# Mutating a nanobody against a bacterial nucleotidyltransferase domain

The target was a bacterial polymerase beta nucleotidyltransferase domain-containing protein: MITDYERNVILQYAKKYNVSSVLLFGSSIEEEGANDIDLGVRGIEKKLFFKFYAELVKHLSKPVDLVDLSRKSLFNDIVEETGVRIYG

The starting nanobody, numbered sequentially along its chain: QVQLVESGGGLVQAGGSLRLSCAASGFTIRNSIVYWYRQAPGKEREWVAAIDSDGDSPRYADSVKGRFTISRDNAKNTVYLQMNSLKPEDTAVYYCNVLREDDDDDLYRYWGQGTQVTVSA

Predicted structure:
């Protein structure tokens, strides 16, 4: 699970970077005190993805794993099926 | 050819200091995010520190706050981990991990081979 502060940071920068949706996946969904923030995003321009990633790293106190869901892969299909939408 | 090489590990007494280096070749770290992780025998790899592309907001795991400092030197294409007040529980193999963007906006993640840090009581 993520804190209200972490959620607000993610949503603020998702809006700034015109992200269509954000999913929370992995241990971040159910584990209290999860060590990582695992996010999948959809609808972000390729050239903005690293900038968005860097903003999250700068402002969050946990390591961030950010995945662009616009690309097809088995891993991304799993994220889409198991993730919890937190934005969009 | 992209390569990350960690160095600076060794044997040190508790209370001592070490400075680890992560030197990159084949790309510039200027536009990268760099992490330090560590793994003790029989344990899962754990995050230690992160520094973004600007270097102005470094982040640390609670277990190392106030003792470790991550920094970058873009001119030398190197990231450092200054480890002070070392404890036996800091004993681990330390890895750097780099997330970078290439000229086509593709992202790549690289791991070094690690450097051993051993802290004796």
């Amino acid at each position: 699970m993520i804190t209200d502060y972490e959620r607000n940071v993610i949503l603020q920068y998702a809006k700034k970077y015109n992200v269509s949706s954000v999913l929370l996946f992995g241990s971040s969904i159910e584990e209290e005190g999860a060590n990582d923030i695992d996010l999948g995003v959809r609808g972000i321009e390729k050239k903005l993805f690293f900038k968005f990633y860097a903003e999250l790293v700068k402002h969050l106190s946990k390591p961030v794993d950010l995945v662009d869901l616009s690309r097809k892969s088995l891993f991304n299909d799993i994220v889409e099926e198991t993730g919890v939408r937190i934005y969009g | 050819q992209v390569q990350l090489v960690e160095s600076g590990g060794g044997l040190v007494q508790a209370g001592g200091s070490l400075r680890l280096s992560c030197a990159a070749s084949g790309f510039t770290i200027r536009n990268s995010i760099v992490y330090w992780y560590r793994q003790a025998p029989g344990k899962e790899r754990e995050w230690v520190a992160a520094i973004d592309s600007d270097g102005d907001s470094p982040r640390y795991a609670d277990s190392v706050k106030g003792r470790f400092t991550i920094s970058r030197d873009n001119a030398k294409n190197t990231v450092y981990l200054q480890m002070n007040s070392l404890k036996p529980e800091d004993t681990a193999v330390y890895y750097c991990n780099v997330l970078r963007e290439d000229d086509d906006d593709d992202l790549y993640r690289y791991w070094g081979q690690g450097t051993q840090v051993t802290v004796s009581a």

All structures and outcomes here were computed, and none was confirmed by experiment.

1. The p.Leu99Ala mutant was predicted to bind less well than the starting nanobody. Leu99, in the binder's CDR3, had packed against Phe50 and Tyr53 on a target helix. With alanine, the nanobody took a different pose, and position 99 only grazed target Leu74 and Asp77. A methyl group was probably too small to anchor it on the aromatic pair.

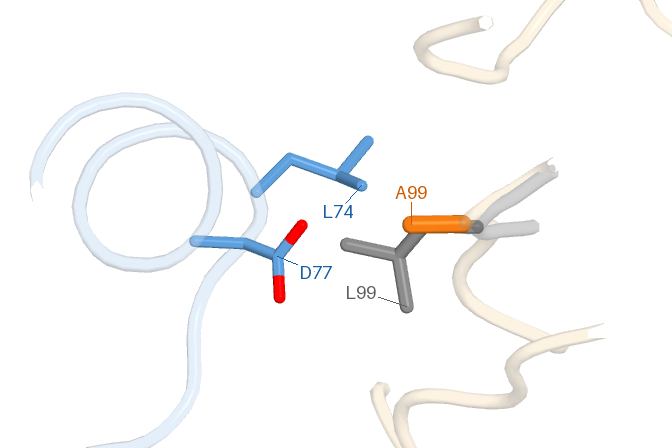
The p.Leu99Ala site near target Leu74 and Asp77, with the old binder laid onto the new pose, the old side chain gray, the new one orange and target residues blue. Dashes in these pictures mark polar contacts in a single prediction; only those that persist from model to model count as bonds in the text.

2. The p.Leu99Ile form gripped the target far more tightly in the prediction and became the parent. Isoleucine met the same Phe50 and Tyr53, but contacts appeared elsewhere: binder Tyr35 packed against target Pro63 and hydrogen-bonded to the Val64 backbone, while binder Asp52 met target Lys58. Branching closer to the backbone may have seated the whole binding face better.

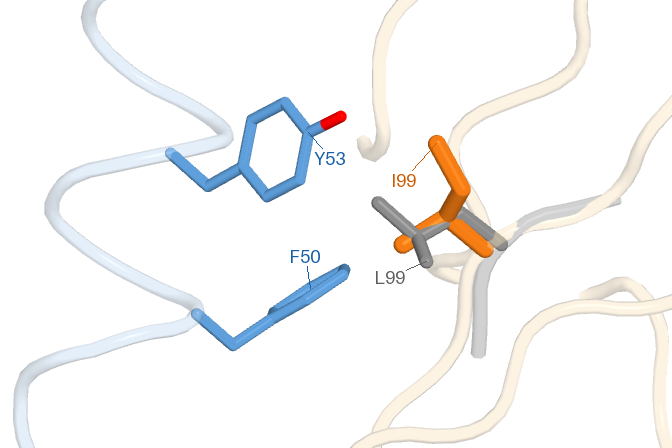
The p.Leu99Ile mutation beside target Phe50 and Tyr53.

3. With p.Ser53Pro, the modelled complex strengthened, and this mutant became the parent. The CDR2 serine had touched target Phe50, whereas proline reached Ala54 as well. Its nonpolar ring plausibly suited this hydrophobic patch and may have stiffened the loop.

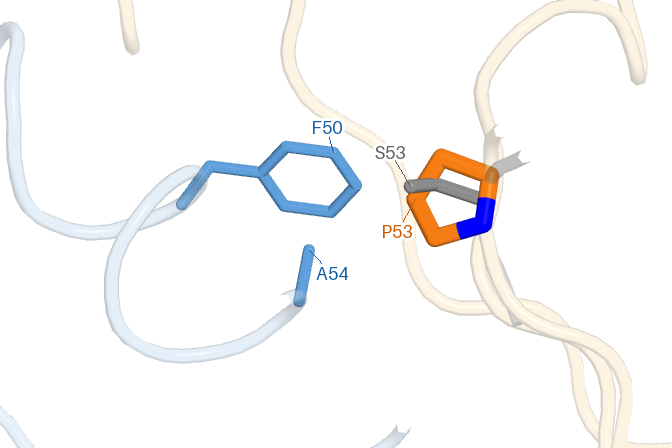
The p.Ser53Pro mutation beside target Phe50 and Ala54.

4. The p.Asn31Ser mutation seemed to leave predicted affinity about the same, so the parent was kept. Both small polar residues merely brushed target Phe50 from CDR1, leaving little to gain or lose.

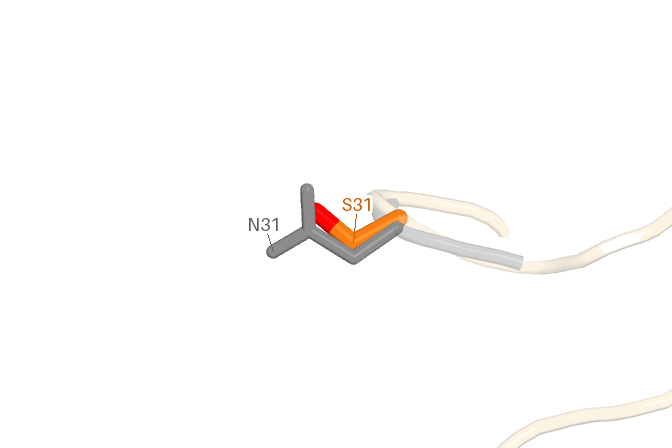
The p.Asn31Ser site, with no target residue close enough to draw.

5. The computed verdict on p.Asn31Leu/p.Ser57Tyr/p.Arg59Tyr was much worse binding, and the model could not place the mutant reliably. In the parent's CDR2, Ser57 had touched target Lys58, while Arg59 hydrogen-bonded to that residue's backbone and leaned on His59. Losing the long, flexible arginine may have mattered, but its effect could not be separated from the other two.

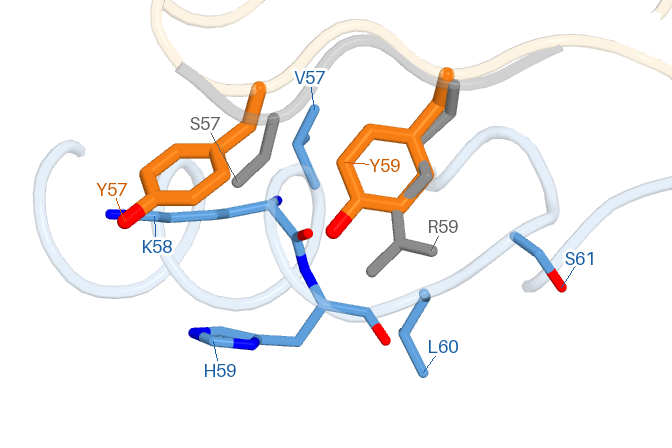
The p.Ser57Tyr and p.Arg59Tyr mutations, laid onto the parent's pose, near target Lys58, His59 and Leu60.

6. Predicted binding after p.Ile33Val/p.Tyr35Arg/p.Asp105Asn was far weaker, with no dependable pose. In CDR1, Ile33 had rested on target Phe50, Tyr53 and Val57, and Tyr35 on Val57 and Pro63. In CDR3, Asp105 had lain against target Lys46 and Lys47. Shortening one hydrophobic side chain and putting a charge in place of a ring could both have harmed the nonpolar contact.

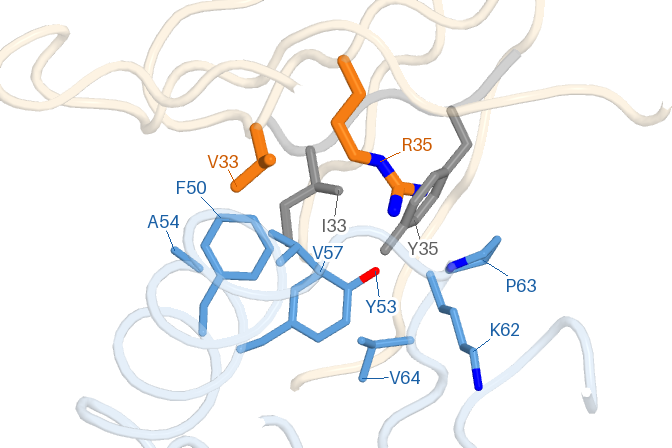
The p.Ile33Val and p.Tyr35Arg mutations near target Phe50, Tyr53, Val57 and Pro63.

7. Against the parent, p.Asn31Asp/p.Ile99Ala/p.Asp104Ala came out far worse in the prediction. Ile99 had packed against target Tyr53, but alanine hardly reached it or Phe50. Binder Leu107 lost target Phe49, although Arg109 gained packing on Tyr53. Position 31 stayed peripheral, and Ala104 kept the backbone hydrogen bond to target Lys46. As in the first mutant, too little bulk at 99 was a likely cause.

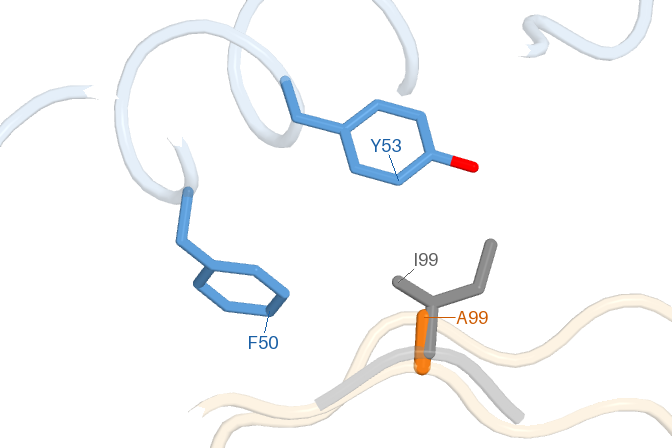
The p.Ile99Ala mutation beside target Phe50 and Tyr53.

8. The p.Ser32Val/p.Tyr35Val/p.Arg109Tyr form was predicted to hold the target far less tightly and had no trustworthy pose. Ser32 had been marginal, but Tyr35 and CDR3's Arg109 were well connected. Arg109 had formed a salt bridge with target Asp65 and hydrogen bonds to Tyr53 and the Leu66 backbone. Tyrosine lacked the charge for that bridge, and valine at 35 had no hydroxyl to offer target Val64.

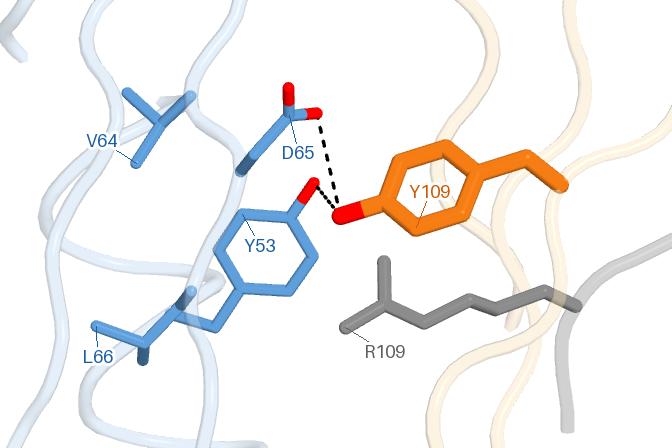
The p.Arg109Tyr mutation near target Tyr53, Asp65 and Leu66.

9. With p.Ile33Leu/p.Asp54Pro/p.Arg109Lys, the modelled complex weakened sharply. Leu33 kept isoleucine's contacts and added target Ala54, and binder Arg59 picked up target Ser61. Pro54 lost the aspartate's faint contact with target Lys58. Lys109 preserved the Asp65 salt bridge but neither hydrogen bond, suggesting that arginine's branched tip offered more than charge, although the other mutations may have contributed.

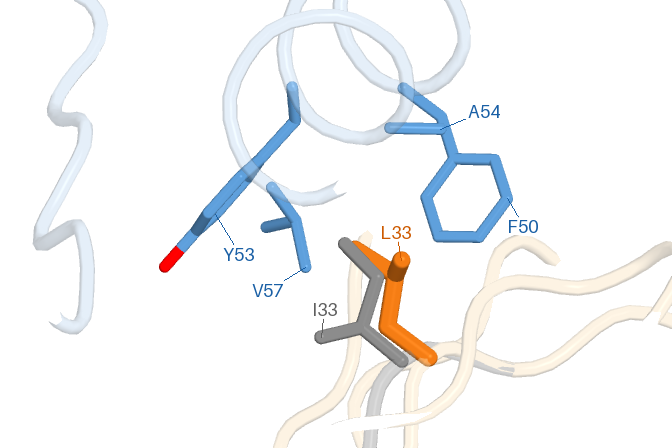
The p.Ile33Leu mutation among target Phe50, Tyr53, Ala54 and Val57.

10. The p.Tyr35Trp/p.Ile99Tyr/p.Leu107Phe combination appeared to diminish predicted affinity greatly. Tyr99 spread across target Phe49, Phe50 and Tyr53, but Phe107 lost leucine's contact with Tyr53, and Trp35 met Tyr53 instead of Val57, Pro63 and Val64. Binder Arg109 let go of target Asp65 and Leu66, and the bond from Asp104 to target Lys46 disappeared. Three larger side chains may have crowded the interface.

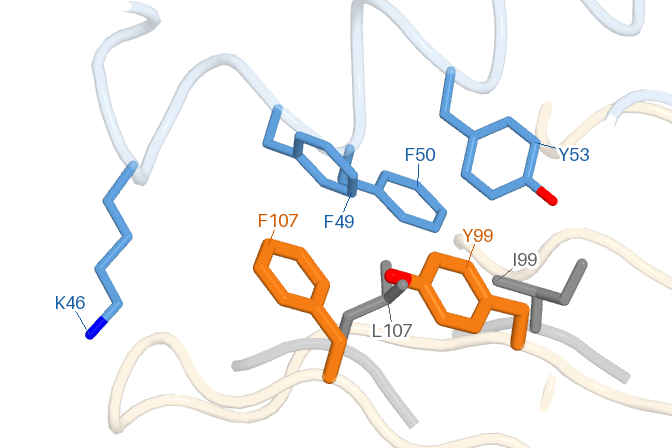
The p.Ile99Tyr and p.Leu107Phe mutations beside target Phe49, Phe50 and Tyr53.

11. For p.Arg30Ser/p.Pro53Ser/p.Ile99Leu, the computed verdict was much poorer binding, with an uncertain pose. Arg30 had made no lasting target contact. The other two mutations undid both earlier gains, removing the proline that met target Phe50 and Ala54 and the isoleucine against Tyr53, which probably explained much of the drop.

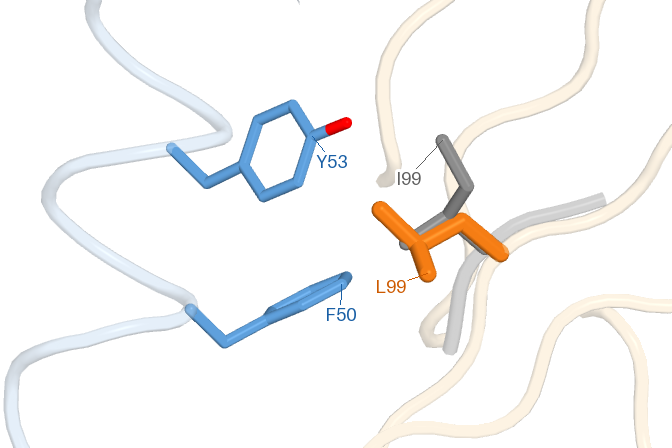
The p.Ile99Leu mutation near target Phe50 and Tyr53.

12. Binding after p.Arg59Glu/p.Asp104Tyr/p.Leu107Trp was expected to be far weaker, and no convincing pose emerged. Glutamate could not replace arginine as a hydrogen-bond donor to the target's Lys58 backbone. Tryptophan may have been too large for Leu107's place against target Phe49, Phe50 and Tyr53. Asp104 had bound target Lys46 through its backbone, so the tyrosine's role was unclear.

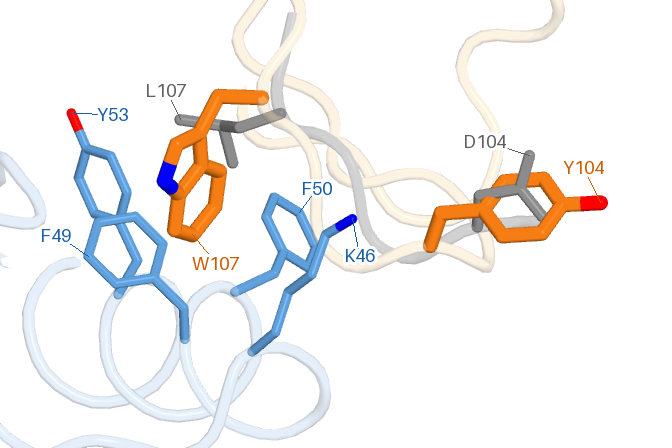
The p.Asp104Tyr and p.Leu107Trp mutations, laid onto the parent's pose, near target Lys46, Phe49, Phe50 and Tyr53.

13. Compared with the parent, p.Ile99Pro was predicted to be far worse, and its placement was unreliable. Proline has less reach toward target Tyr53 than isoleucine and lacks a backbone NH, so it may have both loosened the packing and distorted the base of CDR3.

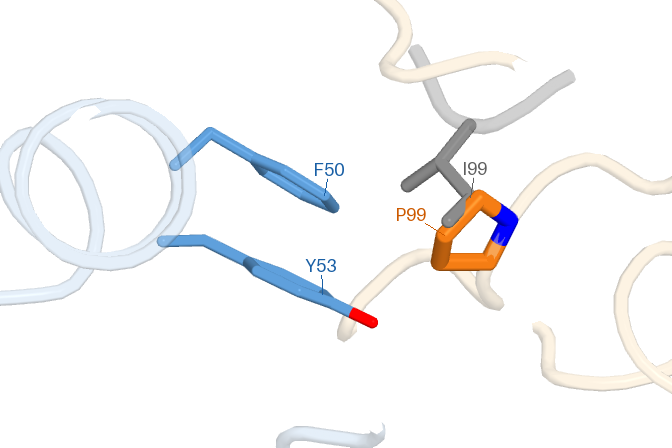
The p.Ile99Pro mutation near target Phe50 and Tyr53.

14. The p.Pro53Ala/p.Arg100Lys/p.Glu101Phe form gripped far less tightly in the model. Phe101 reached target Phe49 and Tyr53 besides the Phe50 that glutamate had touched, and binder Asp106 gained a salt bridge with target Arg71. However, Ala53 lost target Ala54, Lys100 lost arginine's glancing contact with Phe50, and binder Leu107 came off Phe50 too. The new ring may have competed with existing packing.

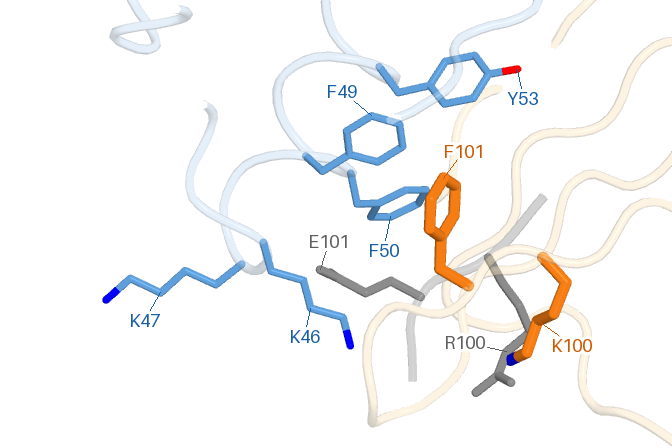
The p.Arg100Lys and p.Glu101Phe mutations near target Phe49, Phe50 and Tyr53.

15. Owing to p.Tyr35Asp, the predicted complex weakened greatly. Aspartate kept none of tyrosine's packing against target Val57 and Pro63, nor its hydrogen bond to the Val64 backbone. Binder Asp104 also lost its bond to target Lys46. This single mutation showed that Tyr35 mattered, probably because a short, charged side chain could neither reach nor suit that nonpolar surface.

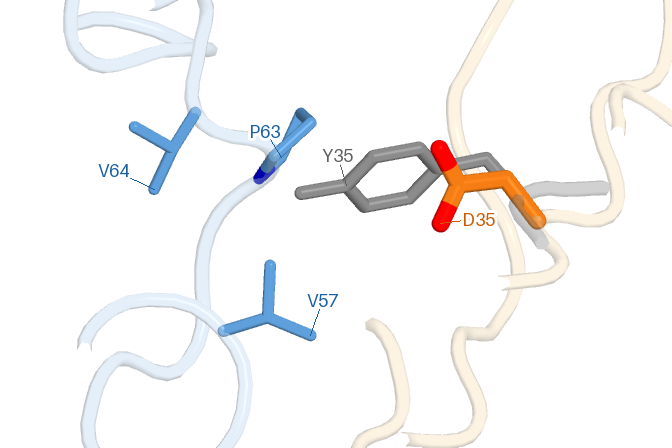
The p.Tyr35Asp mutation near target Val57, Pro63 and Val64.

16. The p.Ser57Tyr/p.Arg59Lys/p.Asp105Tyr combination seemed to enhance predicted affinity and became the parent. Tyr57 lay against target Lys58 and Tyr105 against Lys46 and Lys47, as their predecessors had, perhaps covering more of the lysines' hydrocarbon stems. Lys59 kept the hydrogen bond to the Lys58 backbone and packed against that residue instead of His59. No single mutation could be credited, but Tyr57, also present in the fifth mutant, was evidently tolerated in this company.

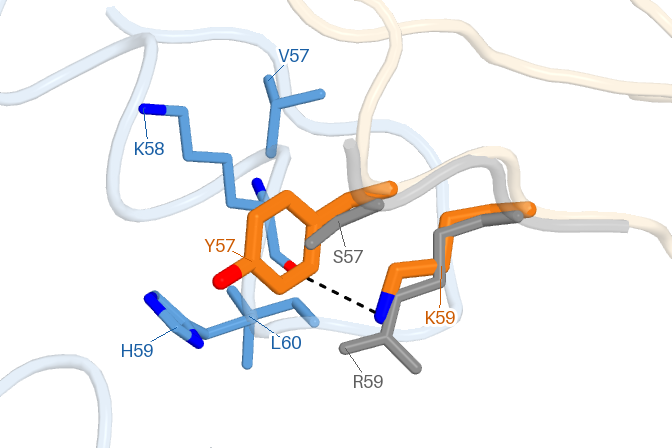
The p.Ser57Tyr and p.Arg59Lys mutations near target Lys58 and His59.

That last mutant was the best overall, with a confidently modelled interface and far better predicted binding than the start. It carried p.Ser53Pro/p.Ser57Tyr/p.Arg59Lys/p.Leu99Ile/p.Asp105Tyr: QVQLVESGGGLVQAGGSLRLSCAASGFTIRNSIVYWYRQAPGKEREWVAAIDPDGDYPKYADSVKGRFTISRDNAKNTVYLQMNSLKPEDTAVYYCNVIREDDDYDLYRYWGQGTQVTVSA

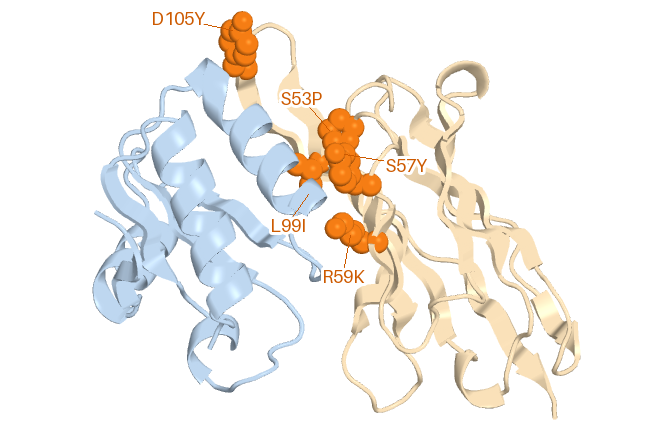
The final complex, with the target pale blue, the binder pale orange and side chains that differ from the start as orange spheres.

The predictions favored moderately sized hydrophobic side chains against the target's Phe49, Phe50, Tyr53, Ala54 and Val57, supplied by binder Ile33, Pro53, Ile99 and Leu107. Single mutations gave the firmest support to Ile99, Pro53 and Tyr35, which joined framework Trp47 against target Pro63 and bonded to the Val64 backbone.

Around that core, the favored design used Arg109 to link target Tyr53, Asp65 and Leu66, and a long, positive hydrogen-bond donor at 59 for the Lys58 backbone. It set tyrosines at 57 and 105 against target lysines, with binder Asp54 and Asp106 forming salt bridges to Lys58 and Lys46, respectively.

The predictions argued against alanine or proline at 99 and aspartate at 35. Replacing Arg109 or adding aromatic bulk at 99, 101 or 107 also looked unfavorable, though these were only tried alongside other mutations.